The target is the S1 motif domain of small ribosomal subunit protein bS1c from Porphyra purpurea.

Its sequence: GNIIEGVINQITPYGLFIKAGNLKGLVHISEINVKQVERIPSQFKIGDTIKAVIIHVDKKQGRLSLSMK

Our starting nanobody, numbered sequentially rather than by an antibody scheme: QVQLQESGGGLVQPGSSLRLSCAASGFTSDSQMMHWVRQAPGKGPEWVSSISGDSSTINYATSVKGRFSISRDNPSKTLYLQMNSLRPEDSAVYYCARPEWDDESDSGEVKDYRGQGTQVTVSS

Modelled complex:
């Protein structure tokens, strides 16, 4: 569980695709607080900085699975 | 060339079951998370369920939890959605999806691979 700060690169029905420097990750929609999910169009915008916890690292692809819970 | 083909939709009565399939080709990796998304006429896409590459992580939208079951078979590159106790509000075109980061883009764009969808209609 390390905390990382990243920038929203894309907002999709599956969640938030995040970049932190050279690292690429996904905050899956199930890992976003229910109240925040209901307000995604008004609460999250491309380019916003968010904090998330690293829950899994895919070493083969260099990808992060992230959580905002 | 990544291709996804959904099938198994149909017209059924409330309370019925359907099993959707998504055949994938052109992938080289079984490690990516796959998703089911549905879209009713005049509405935006709604996430339904996701499953990790090894099936160890499975998530469902609140509206379908307890009624739908996602699974995958990596040797055949097929994703499934078992839908039980169908309701009229489940009526939609169902898509399987496999979004991926585009490694060729300096901006790190995400490619959202989806099939053509399969229509599910639940009508009394």
């Amino acid at each position: 569980g390390n905390i990382i700060e990243g920038v929203i690169n894309q907002i999709t029905p599956y969640g938030l695709f995040i970049k932190a420097g050279n690292l690429k990750g996904l905050v899956h929609i199930s890992e976003i607080n229910v109240k925040q999910v209901e307000r995604i169009p008004s609460q999250f915008k491309i380019g916003d900085t968010i904090k998330a916890v690293i829950i899994h690292v895919d070493k083969k692809q260099g990808r992060l699975s992230l959580s905002m819970k | 060339q990544v291709q996804l083909q959904e099938s198994g939709g149909g017209l059924v009565q409330p309370g019925s079951s359907l099993r959707l399939s998504c055949a994938a080709s052109g992938f080289t990796s079984d490690s990516q998370m796959m998703h089911w998304v549905r879209q009713a006429p005049g509405k935006g896409p709604e996430w339904v369920s996701s499953i990790s590459g090894d099936s160890s992580t499975i998530n469902y939208a609140t509206s379908v939890k307890g009624r739908f079951s996602i699974s995958r078979d990596n040797p055949s590159k097929t994703l499934y959605l078992q839908m039980n106790s169908l309701r009229p509000e489940d009526s939609a075109v169902y898509y399987c999806a496999r979004p991926e980061w585009d490694d060729e883009s300096d901006s790190g764009e995400v490619k959202d691979y989806r099939g053509q969808g399969t229509q599910v209609t639940v009508s009394s």

Every structure and binding outcome here is predicted; nothing has been measured.

We begin with S50->H, in the binder's CDR2. The predicted interaction loses a great deal of strength against the starting design, our reference until something beats it. The serine sits against target H28 and hydrogen-bonds to it, while the variant cannot be placed reliably. A histidine ring may simply be too large here.

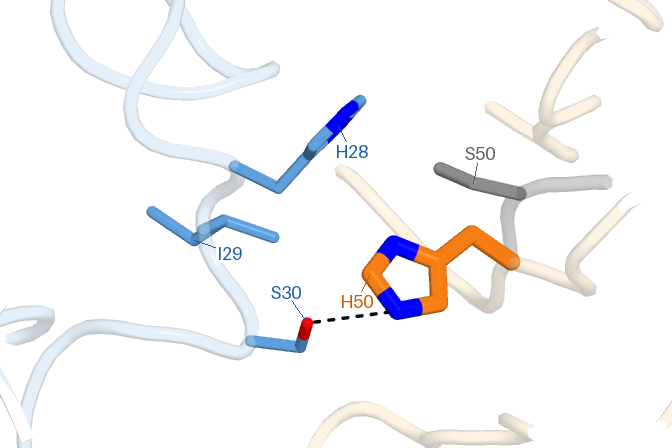
S50->H near target H28, I29 and S30, with the old side chain gray, the new one orange and target residues blue. In every panel, a dashed line is a polar contact in that particular model; the description keeps to bonds found in a majority of the models.

Next is G108->N, in CDR3. Predicted affinity probably stays level with the reference. The glycine's backbone hydrogen bond to target N9 gives way to a contact with target K19, apparently an even trade, and we keep the glycine.

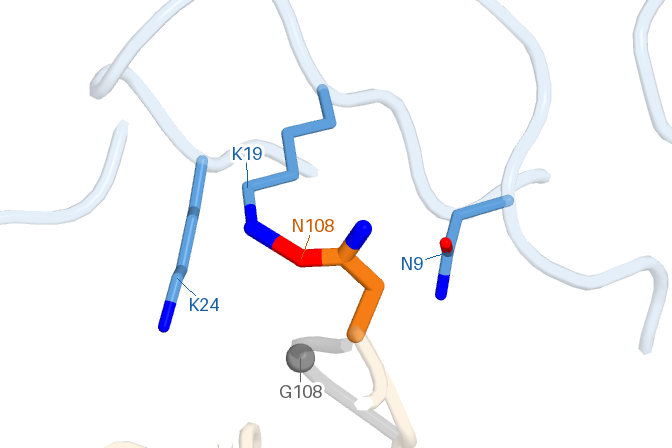
G108->N with target N9, K19 and K24.

Introduced into CDR1, Q32->G improves the computed affinity. Neither residue touches the target steadily, but in the binder's framework, G44 and P45 gain backbone hydrogen bonds to target R39, while E46 approaches the similarly charged target E38. Perhaps a more flexible loop lets the nanobody settle differently. This becomes the reference.

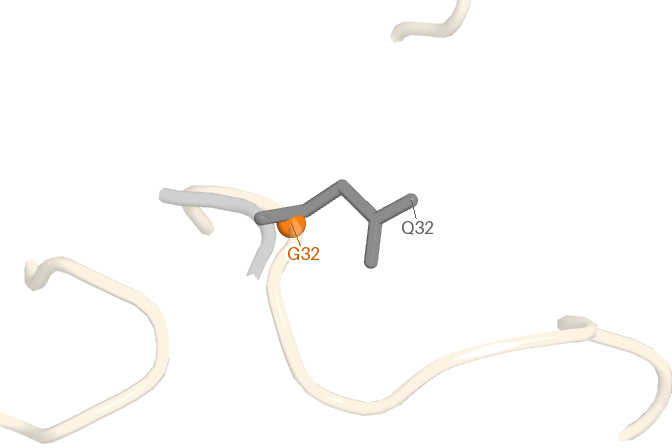
Q32->G, with no target residue near enough to draw.

After A97->I + P99->M + D103->Y + V110->L, all in CDR3, the modelled interface is plausibly less stable. The new hydrophobic residues keep their predecessors' partners, and M99 adds target T12. Binder Y103 exchanges salt bridges to target K24 and R63 for a hydrogen bond to R63 and contact with Q61. Binder V37 also leaves target Y14. We cannot single out a cause, and the reference stands.

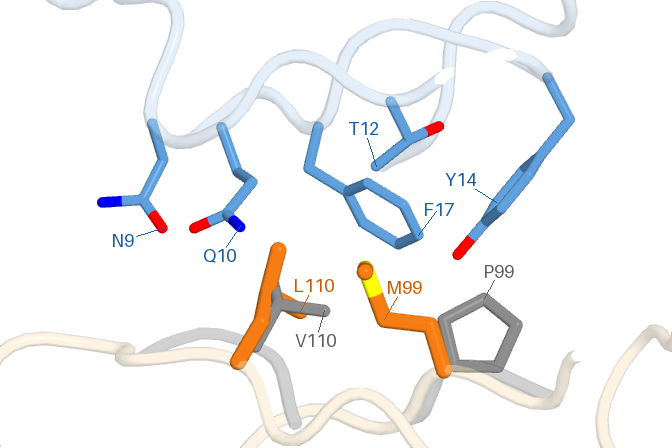
P99->M + V110->L with target Q10, T12, Y14 and F17.

The binder with S50->V + N59->S + W101->S is a far weaker predicted hit, with no dependable placement. In the reference, the two CDR2 residues cover target H28 and S30, and W101 spreads across target N9, F17, I18, K24 and R63. Losing either that broad ring or the hydroxyl at 50 could be costly.

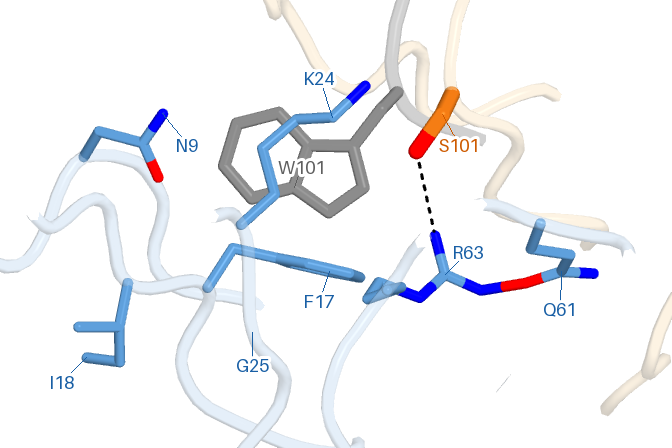
W101->S with target N9, F17, I18, K24 and R63.

With M34->A, in CDR1, computed binding comes out about equal to the reference. Neither side chain holds the target. Binder W47 and A61 pick up target E38, binder V37 loses target Y14, and binder W101 trades target N9 and I18 for G25. These shifts seem to cancel, and the mutation is not adopted.

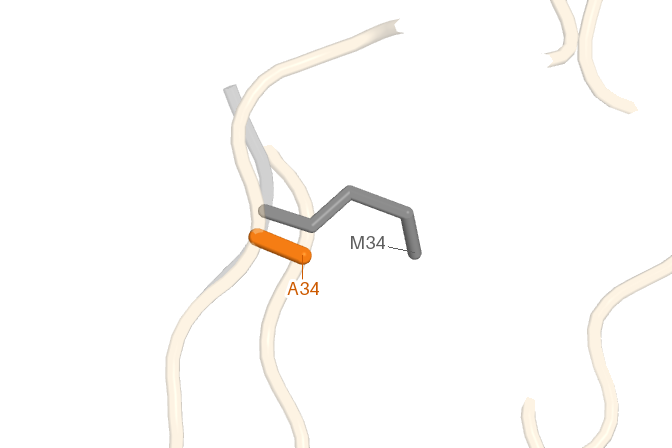
M34->A, with no target residue within drawing range.

Now take H35->Y + W101->Y + D103->Y. The predicted interaction loses much of its strength, and the binder's position becomes uncertain. Reference H35 rests against target Y14, W101 covers the patch around target F17, and D103 pairs with target K24 and R63. The tyrosines change shape and remove charge together, so we cannot separate their effects.

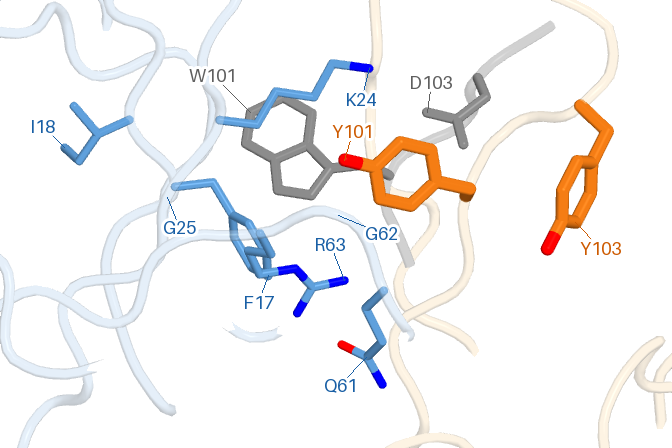
W101->Y + D103->Y with target F17, K24 and R63.

We return to CDR2 with S50->N. Expected affinity sinks far below the reference, and no convincing complex forms. Asparagine can hydrogen-bond, yet like histidine it fails to replace serine beside target H28. That suggests size and geometry matter here beyond polarity.

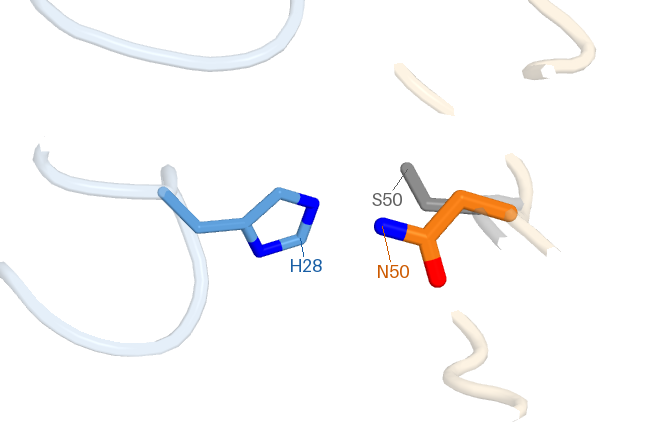
S50->N beside target H28.

Together, M33->L + A97->V + D103->E + V110->R severely compromise the predicted affinity. In the reference, these positions respectively graze target H28, touch Y14, pair with K24 and R63, and lie against Q10 and F17. A long, charged arginine may fit poorly beside F17, but we have no trustworthy structure to check.

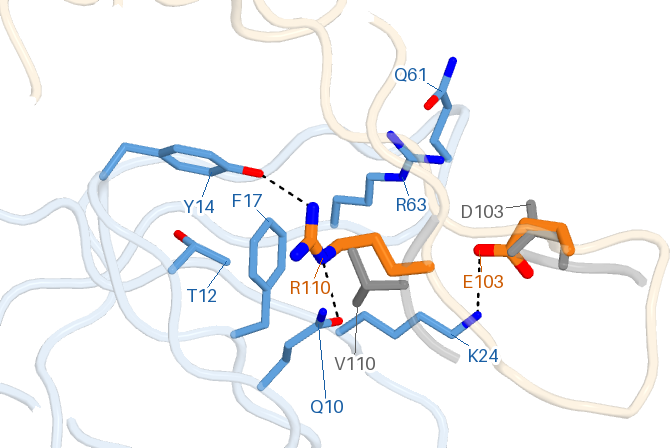
V110->R + D103->E with target Q10, F17, K24 and R63.

After A97->M + P99->M + W101->H, the modelled interface is plausibly more stable. Binder M97 reaches target P13 as well as Y14, M99 lies against target F17 and R63, and H101 hydrogen-bonds to target K24. Binder W47 and A61 gain target E38. Notice that D103 loses its salt bridges, so they appear dispensable here. The flexible methionines may fill the hydrophobic surface better, though no mutation is tested alone. All three enter the reference.

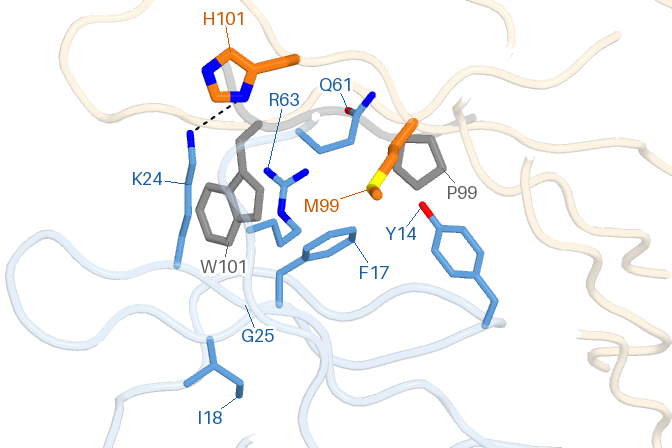
W101->H + P99->M with target Y14, F17, K24 and R63.

The binder with G32->Q + S50->Q + N59->H + H101->D is predicted to be a far weaker hit. Q32 gains a hydrogen bond to target Q61, but Q50 loses the one to target H28, H59 only brushes target S30, and D101 lets go of target K24. Binder M99 also leaves target R63. The result fits a need for serine at 50, without isolating it.

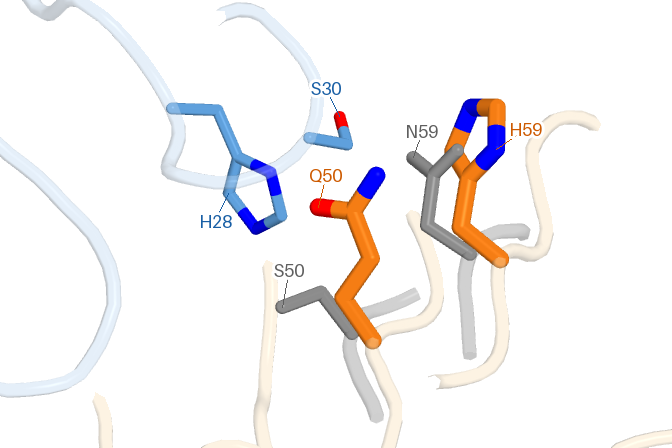
S50->Q + N59->H with target H28 and S30.

With S31->W + N59->H + S107->Q, computed binding comes out weaker than for the reference. Replacing the serines removes hydrogen bonds to target Q61 and K19, and neither larger residue finds a steady partner. H59 keeps target H28 but loses S30. A new contact between binder M99 and target Y14 apparently does not compensate.

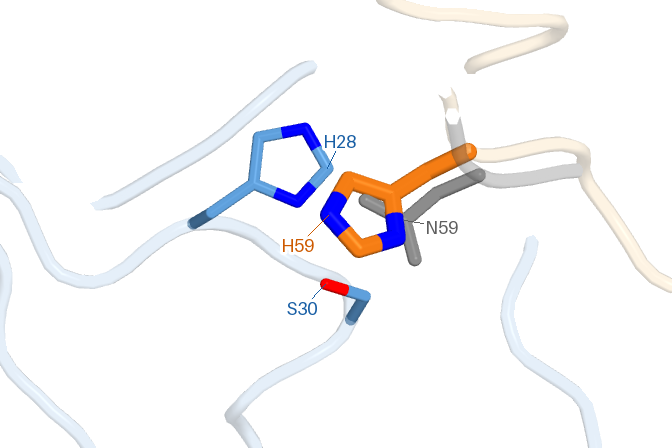
N59->H with target H28 and S30.

The next trial is M97->D. The predicted interaction loses strength sharply. Aspartate still touches target Y14 but no longer reaches P13. Since alanine, shorter still, was tolerated earlier, the likely problem is burying a charge against these rings.

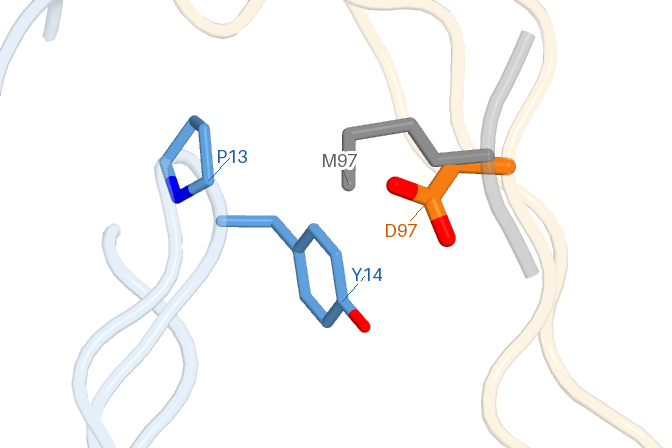
M97->D with target P13 and Y14.

Further along CDR3, we try D112->Y. Predicted affinity probably falls far below the reference, with no reliable binding arrangement. The aspartate both touches and hydrogen-bonds to target Y14, and a bulky, neutral tyrosine presumably cannot reproduce that fit.

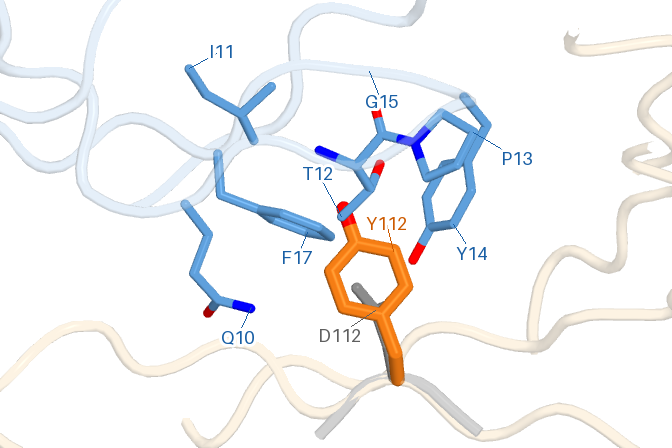
D112->Y laid onto the earlier design's pose, with target T12, P13, Y14 and F17.

Introducing M34->A + M97->F + M99->Y + H101->W improves the expected affinity. F97 keeps target P13 and Y14, Y99 spans target Y14, F17 and L26, and W101 covers target F17, K24, G25 and R63. Binder D103 regains its salt bridge to target R63, while A34 makes no steady contact. Broad rings plausibly suit this aromatic patch, but the credit belongs to the whole set, which enters the reference.

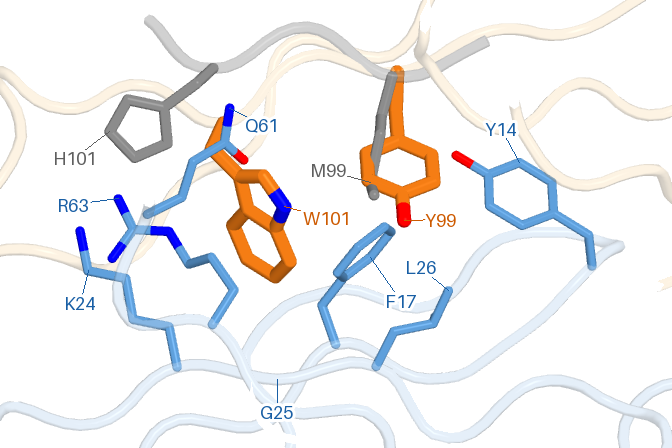
H101->W + M99->Y with target Y14, F17, K24, L26 and R63.

After N59->V + S105->A + S107->T, the modelled interface is plausibly as stable as before. V59 only skims target H28 and S30, A105 drops a faint contact with target K24, and T107 loses a backbone hydrogen bond to target N9. Binder M33 gains target H28, perhaps offsetting these losses. We keep the reference.

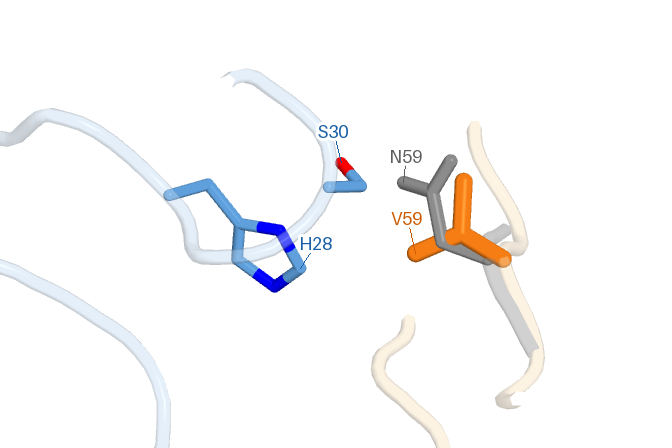
N59->V with target H28 and S30.

So the best design carries Q32->G + M34->A + A97->F + P99->Y, with tryptophan restored at 101. It is predicted to bind far better than the start, through a confidently modelled interface.

Its sequence: QVQLQESGGGLVQPGSSLRLSCAASGFTSDSGMAHWVRQAPGKGPEWVSSISGDSSTINYATSVKGRFSISRDNPSKTLYLQMNSLRPEDSAVYYCFRYEWDDESDSGEVKDYRGQGTQVTVSS

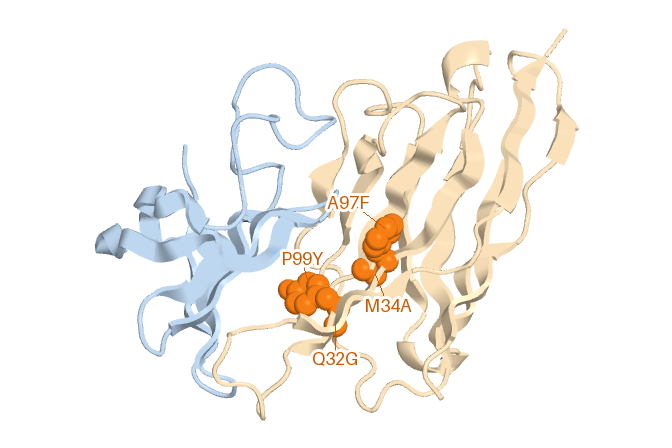
The final complex, with the target pale blue, the binder pale orange and side chains that differ from the start as orange spheres.

What does this target want from a binder? The predictions favor large hydrophobic residues at binder positions 97 and 99, over target P13, Y14 and F17, with the best combination being F97, Y99 and W101. Around them, they favor a small serine at 50 for target H28 and an aspartate at 112 for target Y14. Glycine at 32 seems to help indirectly, as the framework meets the target loop at E38 and R39. Positions 34 and 108 look more forgiving. The predictions argue against anything larger at 50, a negative charge at 97 or a tyrosine at 112: extra bulk appears useful over the hydrophobic patch, and costly where it displaces a closely fitted side-chain hydrogen bond.